# Fitting an antibody Fv to a RelE/ParE family toxin

A helical surface that mixes charged and nonpolar side chains poses a double problem: a binder must cover the nonpolar patches while compensating any charge it removes from water. Here that surface belonged to a type II toxin-antitoxin system RelE/ParE family toxin from Alphaproteobacteria. All structures and binding effects below were computed, not measured.

Target sequence: MQVIFTPRALQHIENLHAYLTDQASELTADRYVGRIVAYCQRLDVFPLRGTRRDDIIPGLRIIGFEHRVNIAFIATAETVLIEGVFYGGQDYEASFREPE

Starting Fv: VH: EVQLQQSGPELVKPGASVKVSCKASGYTSDYQTFYWVKQNHGESLEWIAYIFEYTDRSFYNQKFQGKATVTLDKSSSTAFMHLNSLTSEDSAVYYCARDYAYHIFWGQGTLVTVSA VL: QAVVTQESALTTSPGETVTLTCRSSTGAITEDNNPNWVQEKPDHLFSGLIGVNNSRAPGVPARFSGSLTGDKAVLTITGAQTEDEAIYFCALALGNALVFGGGTKLTVL

Folding the sequences together gives this model.
């Protein structure tokens, strides 16, 4: 099973890194992003975790990471597709209402 | 069971170069950070550089700019540090370390002795 | 250049509670600095004890705990044992650097 990040999810990660660099430090941001990416890469081992949100996107699952990040993903037989990475109180539902 | 295995001790002459290796094992690749650290005269620790595996970007302590070069071979999970133009002040134990999940794991150290 | 300061040495006895402190010249230590605690035992044996968010590393005894108190990071050993005799370093993320304190030599007599 392969883990793939959408362009939107990659942009979310870049935005979070920039935010954390500004609020803390570049090393802190690198370390936090590193943990997020590592966690996403392991979702293929346990792809049925998280809360189902089929009402937003068919097959969508939301899982929390370190109580401050929500990871949105879809797991199929062959892939885990990372749809988004949301920090704090970001409205991830609004993000998915826009066409890509 | 994260383990970091470093290359053996080096005894070299002033002006030479050395390359220290650090092979990580006991986990699957996780895209986190490798660190290189110098232990001065058995006590103080000074970071040299780190590599962020996700971006392949390296960051250096200003004191080691031009002295150290760090690289990572992702396929073998092996980090390398090259020290050039060695002097007696470079004699120390050098450690690799890396993040895994929430913790830092350490190699056993590599003694580098520069004999004037 | 940021300086991370620790007590140079502390002495305790088996069964006592001892606290080690870590301070930064840049200001109060917060979770954003990712305080880490590292133990060095004889023959240069380094082990991570306390990691990000004060999490205890696998296999580390429950008597070790990390916290943030006031402006500083603190390592507490509740009920020290003779095998806890070691040097303890704190490390902070400051800018793009991992900055170590000078280490605290803990003696257990």
């Amino acid at each position: 099973m392969q883990v793939i990040f959408t362009p939107r999810a990659l942009q979310h990660i870049e935005n979070l890194h920039a935010y954390l660099t500004d609020q803390a430090s570049e090393l802190t941001a690198d370390r936090y992003v590193g943990r997020i990416v590592a966690y996403c890469q392991r979702l293929d081992v346990f792809p049925l975790r998280g809360t189902r949100r089929d009402d937003i996107i068919p097959g969508l699952r939301i899982i929390g990471f370190e109580h401050r990040v929500n990871i949105a993903f879809i797991a199929t037989a062959e892939t885990v597709l990372i749809e988004g990475v949301f920090y704090g109180g970001q409205d991830y539902e609004a993000s998915f209402r826009e066409p890509e | 069971e994260v383990q970091l295995q470093q290359s053996g001790p080096e005894l070299v002459k002033p002006g030479a170069s050395v390359k220290v290796s650090c092979k990580a094992s006991g986990y699957t690749s996780d895209y986190q950070t490798f660190y290189w650290v110098k232990q001065n005269h058995g006590e103080s620790l000074e970071w040299i550089a780190y590599i962020f595996e996700y971006t392949d970007r390296s960051f250096y302590n200003q004191k080691f700019q031009g002295k150290a070069t760090v690289t990572l071979d992702k396929s073998s999970s092996t980090a390398f540090m090259h020290l050039n133009s060695l002097t007696s002040e470079d004699s120390a134990v050098y450690y690799c370390a890396r993040d895994y999940a929430y913790h830092i794991f350490w190699g056993q150290g590599t003694l580098v002795t520069v004999s004037a | 250049q940021a300086v991370v300061t620790q007590e140079s040495a502390l002495t305790t006895s088996p069964g006592e509670t001892v606290t080690l402190t870590c301070r930064s010249s840049t200001g109060a230590i917060t979770e954003d600095n990712n305080p880490n605690w590292v133990q060095e035992k004889p023959d240069h044996l380094f082990s991570g004890l306390i990691g990000v968010n004060n999490s205890r590393a696998p296999g580390v005894p429950a008597r070790f705990s990390g916290s943030l108190t006031g402006d500083k990071a603190v390592l507490t050993i509740t009920g020290a044992q003779t095998e806890d005799e070691a040097i303890y370093f704190c490390a902070l993320a400051l800018g793009n650097a991992l900055v170590f304190g000078g280490g605290t030599k803990l003696t257990v007599l």

Numbering is sequential along each chain. Binder residues are marked heavy or light, and unmarked residues belong to the target. Each variant was built on and compared with the incumbent, the best design so far.

## Heavy Y54L

Heavy Y54, in CDR-H2, rested against V33 and V37. With leucine there, the predicted interaction was essentially unaffected, and the substitution was not kept. Leucine retained the V37 contact, suggesting that an aromatic ring was dispensable.

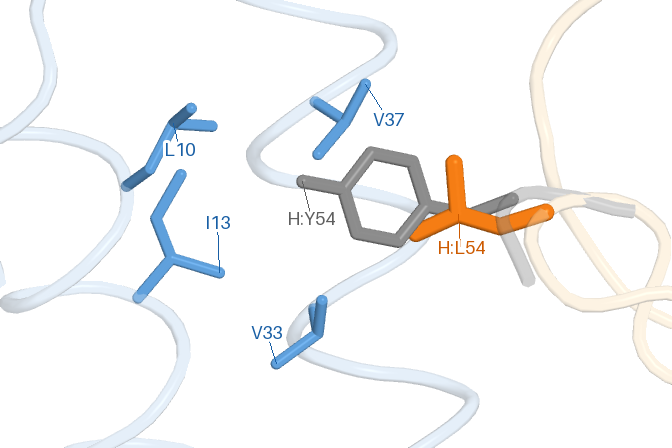
Heavy Y54L near L10, I13, V33 and V37, with the old side chain gray, the new one orange and target residues blue. Each close-up shows one of several predicted models, with close polar atoms joined by dashes; the text counts only contacts that most of the models share.

## Heavy D99E

Heavy D99, in CDR-H3, formed a salt bridge with R31. With glutamate in place, predicted binding fell sharply. The bridge survived, but other heavy-chain contacts with V33, G34 and Q41 disappeared. Accommodating the extra methylene may have disturbed the surrounding fit.

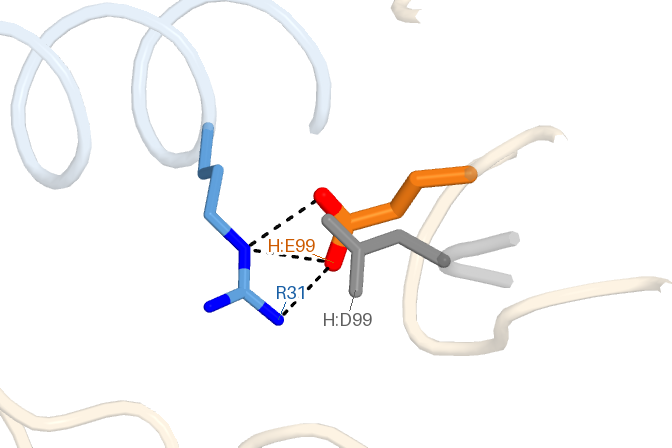
Heavy D99E beside R31.

## Heavy Y54H + heavy Y102H + light N34E

Heavy Y54 touched V33 and V37, heavy Y102 (CDR-H3) lay against R35 and hydrogen-bonded to E66, and light N34 (CDR-L1) grazed T28 and R31. Relative to the incumbent, the three substitutions weakened the modelled association.

The pose shifted. Heavy H54 hydrogen-bonded to the backbone of D30 and G34, heavy H102 met F65 and E66, and light E34 formed salt bridges with R31 and R35. Heavy Y35 lost its hydrogen bond to R31. The rearrangement may have cost more than it gained, but no single substitution could be blamed.

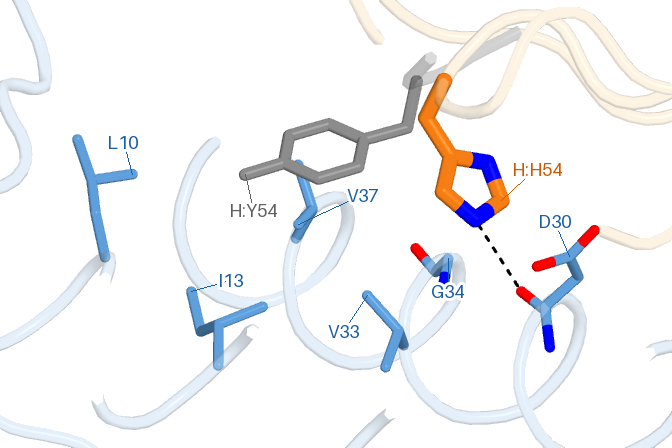
Heavy Y54H with D30, V33, G34 and V37.

## Light D32S

Light D32, in CDR-L1, touched A24 and made a backbone hydrogen bond with T28. With serine, the computed affinity stayed about where it was, leaving the incumbent in place. The hydrogen bond persisted, and the lost A24 contact apparently mattered little.

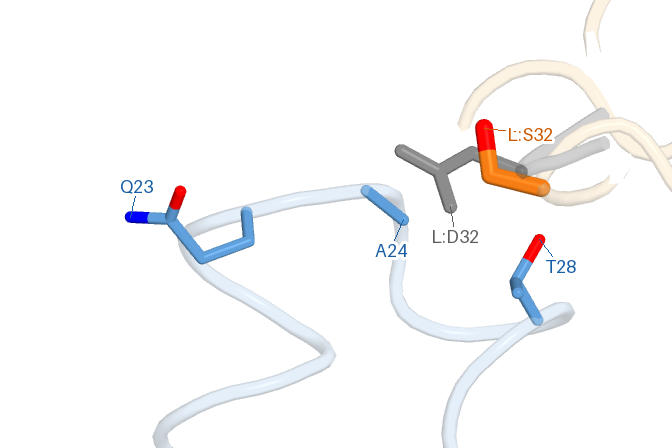
Light D32S near Q23, A24 and T28.

## Heavy D30R

Heavy D30, in CDR-H1, leaned on A38. When arginine replaced it, predicted binding weakened. The new side chain found no stable partner, perhaps because a positive charge was unwelcome near R42.

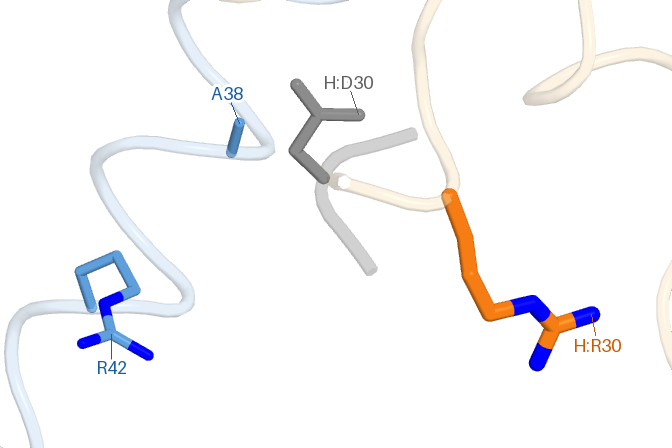
Heavy D30R with A38 and R42.

## Light A93N

Light A93, in CDR-L3, sat against L27. In the asparagine variant, interaction was predicted to be strongly disfavoured. No reliable pose emerged, so contacts could not explain the loss, although a larger, polar group plausibly fitted poorly beside leucine.

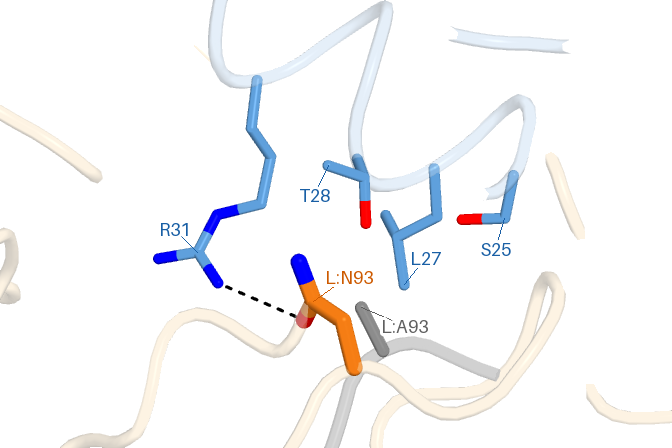
Light A93N with S25, L27, T28 and R31.

## Heavy D99Q

This substitution replaced the carboxylate paired with R31 by a longer, neutral amide. With glutamine in place, computed binding fell steeply, and the pose was uncertain. Together with the glutamate result, this suggested a need for aspartate's short reach, probably along with its charge.

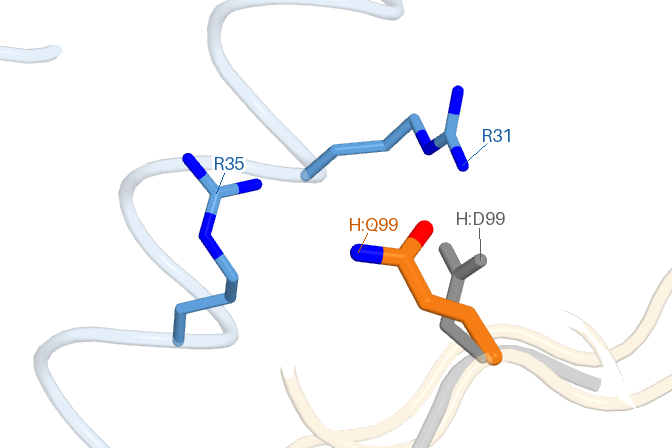
Heavy D99Q laid onto the earlier design's pose, with R31 and R35.

## Heavy Y50D + heavy Y54F + heavy Y102K

Heavy Y50, in CDR-H2, covered L27 and hydrogen-bonded to D30. Heavy Y54 met V33 and V37, while heavy Y102 met R35 and E66. Relative to the incumbent, replacing all three greatly weakened the predicted association and left no dependable pose. An acid near D30 could have been repulsive, but that change was never tested alone.

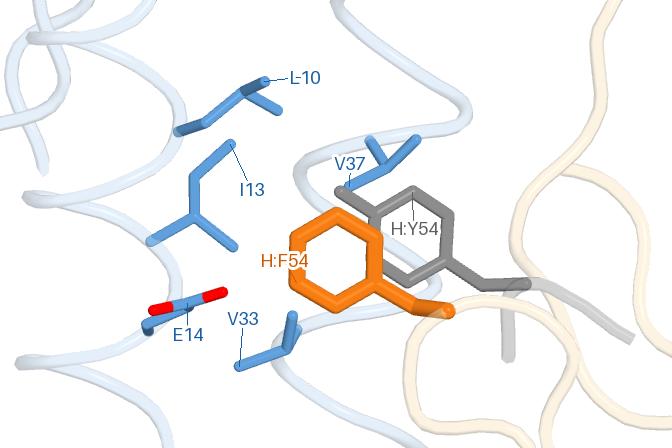
Heavy Y54F with L10, I13, E14, V33 and V37.

## Heavy Y102R

Heavy Y102 spanned R35 and E66, hydrogen-bonding to the latter. With arginine, the modelled affinity hardly moved, and the incumbent stood. Arginine touched E66 without that hydrogen bond, which therefore seemed inessential.

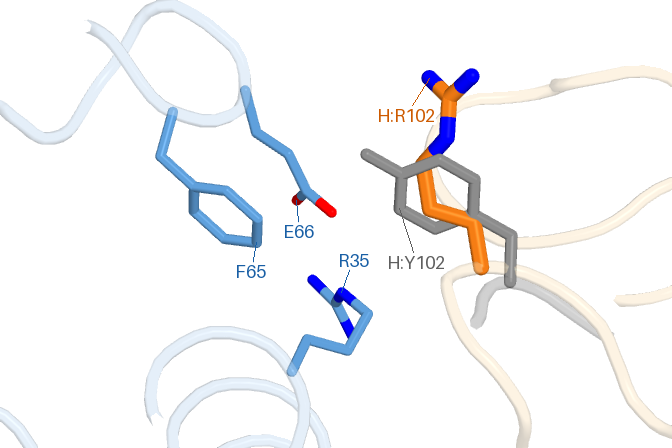
Heavy Y102R with R35, F65 and E66.

## Heavy F59I

Heavy F59, in CDR-H2, lay along E26. When isoleucine was introduced, predicted binding persisted nearly unchanged, so phenylalanine stayed. Isoleucine only brushed D30, but heavy R57 gained a salt bridge to D30 and light N96 reached E26, possibly compensating.

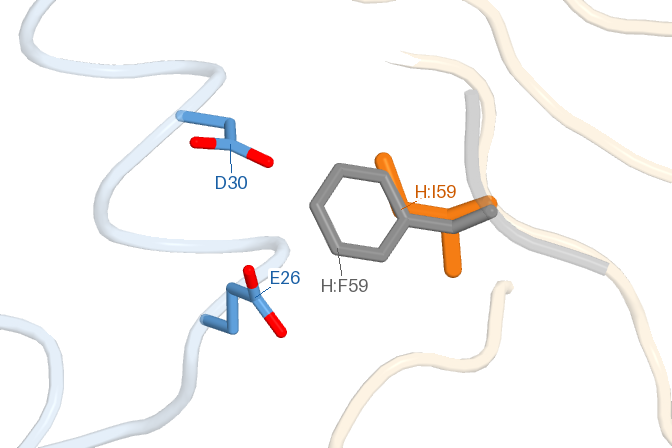
Heavy F59I near E26 and D30.

## Heavy T33I + heavy Y54H + light N34E

Heavy T33, in CDR-H1, scarcely reached R31. Heavy Y54 contacted V33 and V37, and light N34 skimmed T28 and R31. In this variant, interaction was predicted to be favoured, and all three substitutions entered the incumbent.

Heavy I33 pressed against D30 and R31, heavy H54 hydrogen-bonded to E14, and light E34 paired with R31 and R35. Better packing and charge pairing around R31 offered a likely explanation. Heavy Y54H + light N34E had also appeared in a losing variant, so the difference lay in adding heavy T33I, retaining heavy Y102, or both.

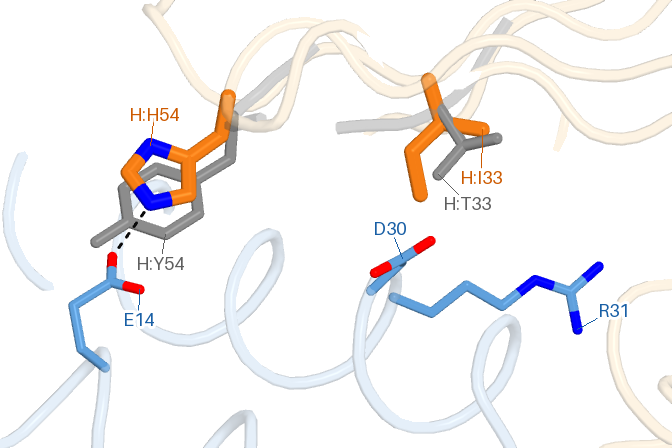
Heavy Y54H and heavy T33I with E14, D30 and R31, the old binder laid onto the new pose.

## Light A97S

Light A97, in CDR-L3, made only glancing contact with L27. With serine in place, computed binding stayed roughly level, and alanine was retained. Serine was equally peripheral, probably leaving its hydroxyl little to do.

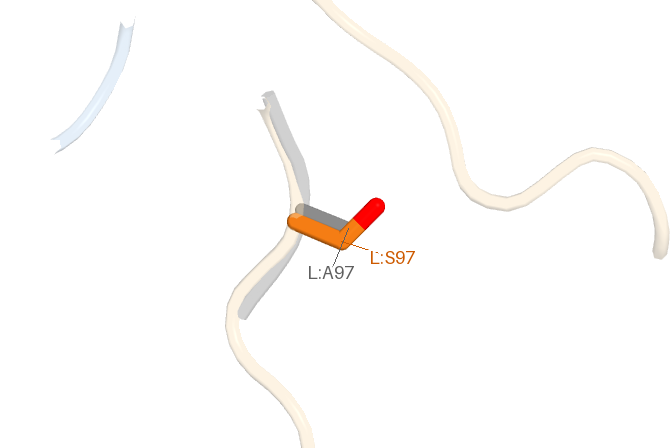
Light A97S, with no target residue close enough to draw.

## Heavy Y35H

In the incumbent, heavy Y35 of CDR-H1 touched L27 and hydrogen-bonded to R31. Relative to that design, histidine strengthened the predicted association and was carried forward.

It kept the L27 contact but gave up the hydrogen bond. Meanwhile, heavy D99 settled against R31 and heavy Y100 against A38, while some other contacts lapsed. The smaller ring may have allowed CDR-H3 to seat more closely.

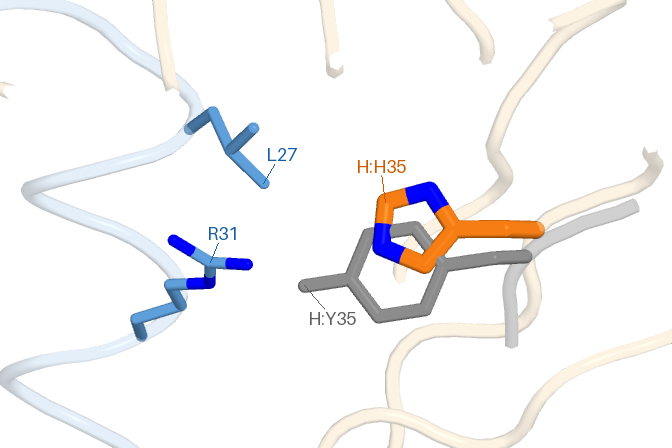
Heavy Y35H with L27 and R31.

## Heavy Y102E

Heavy Y102 still lay against R35 and hydrogen-bonded to E66. With glutamate, the expected affinity remained about the same, and tyrosine stayed. Glutamate touched R35 but approached the like charge of E66, so attraction and repulsion may have cancelled.

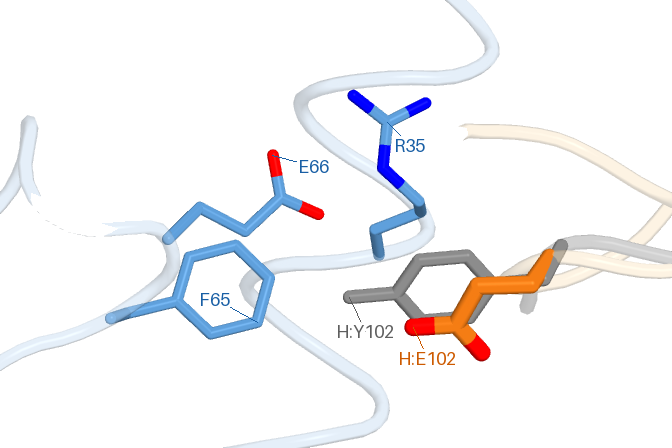
Heavy Y102E with R35, F65 and E66.

## Light P35V

Light P35, in CDR-L1, had no lasting contact with the target. When valine replaced it, modelled binding strengthened, and the variant became the incumbent.

Valine made no steady contact either. Elsewhere, light N96 gained a hydrogen bond to the L27 backbone, while light D32 lost its bond to T28, heavy H35 left L27 and heavy Y31 left G34. These exchanges did not clearly explain the gain; an indirect effect on loop shape was possible.

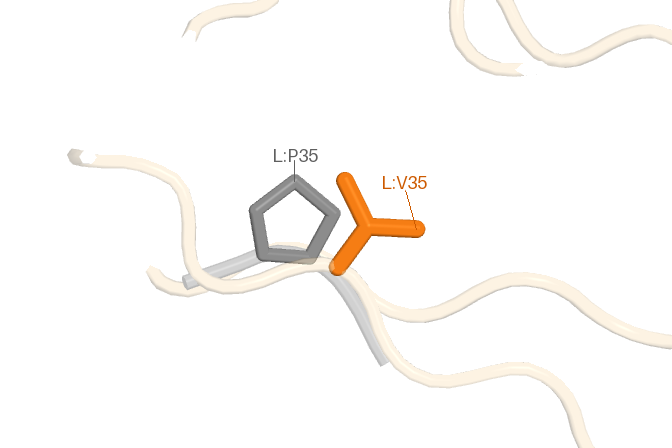
Light P35V, with no target residue near enough to show.

## Heavy Y31I + heavy R57A + heavy Y102R

Heavy Y31 (CDR-H1) covered V33 and V37, heavy R57 (CDR-H2) formed a salt bridge with E26, and heavy Y102 engaged R35 and E66. With these substitutions, interaction was predicted to be heavily disfavoured, and none was kept.

Heavy I31 touched G34, V37 and A38, heavy A57 lost E26, and heavy R102 bridged to E66 while approaching the like charge of R35. Heavy H54 also lost its bond to E14. Since heavy Y102R alone had been neutral in the starting design, the other two substitutions were likelier causes, though neither was isolated.

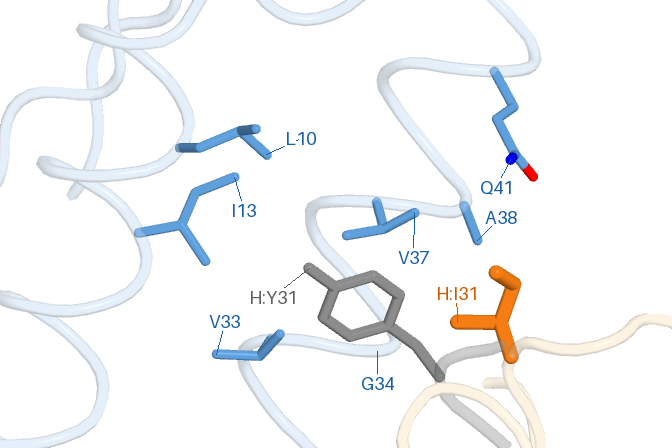
Heavy Y31I with V33, G34, V37 and A38.

## The final design

The best design carried heavy T33I + heavy Y35H + heavy Y54H + light N34E + light P35V. It was predicted to bind far better than the starting Fv, with a confidently modelled interface.

Final Fv: VH: EVQLQQSGPELVKPGASVKVSCKASGYTSDYQIFHWVKQNHGESLEWIAYIFEHTDRSFYNQKFQGKATVTLDKSSSTAFMHLNSLTSEDSAVYYCARDYAYHIFWGQGTLVTVSA VL: QAVVTQESALTTSPGETVTLTCRSSTGAITEDNEVNWVQEKPDHLFSGLIGVNNSRAPGVPARFSGSLTGDKAVLTITGAQTEDEAIYFCALALGNALVFGGGTKLTVL

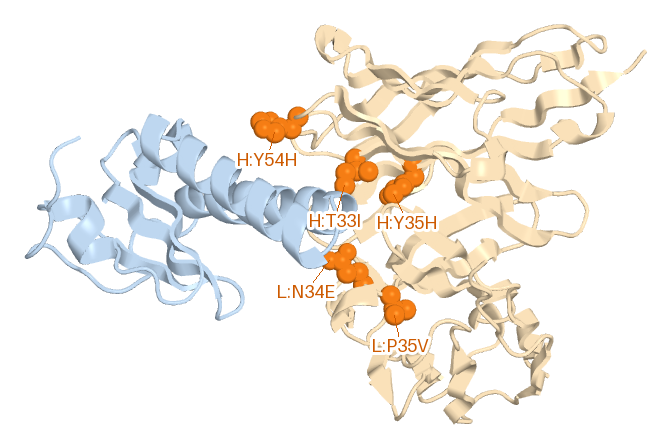
The final complex, with the target pale blue, the binder pale orange and side chains that differ from the start as orange spheres.

## What this target wants from a binder

The predictions favoured acidic partners for the target's arginines: a short aspartate at heavy 99 for R31 and, within a successful combination, glutamate at light 34 for R31 and R35. That combination also placed nonpolar heavy I33 against D30 and R31, and hydrogen-bonding heavy H54 at E14. Histidine was preferred to tyrosine at heavy 35, and valine to proline at light 35.

Around this centre, the favoured design kept aromatic heavy Y31, Y50, F52 and Y100 along the helix from L27 to A38, basic heavy R57 opposite E26, and a small alanine at light 93. Light G95 and N96 supplied hydrogen bonds along S25 to L27. Heavy 59, heavy 102, light 32 and light 97 tolerated the single substitutions tried, without predicted gain.

The predictions argued against longer side chains at heavy 99, asparagine at light 93 and arginine at heavy 30. With less certainty about the individual causes, they also disfavoured the combinations that removed heavy Y50, or heavy Y31 and heavy R57.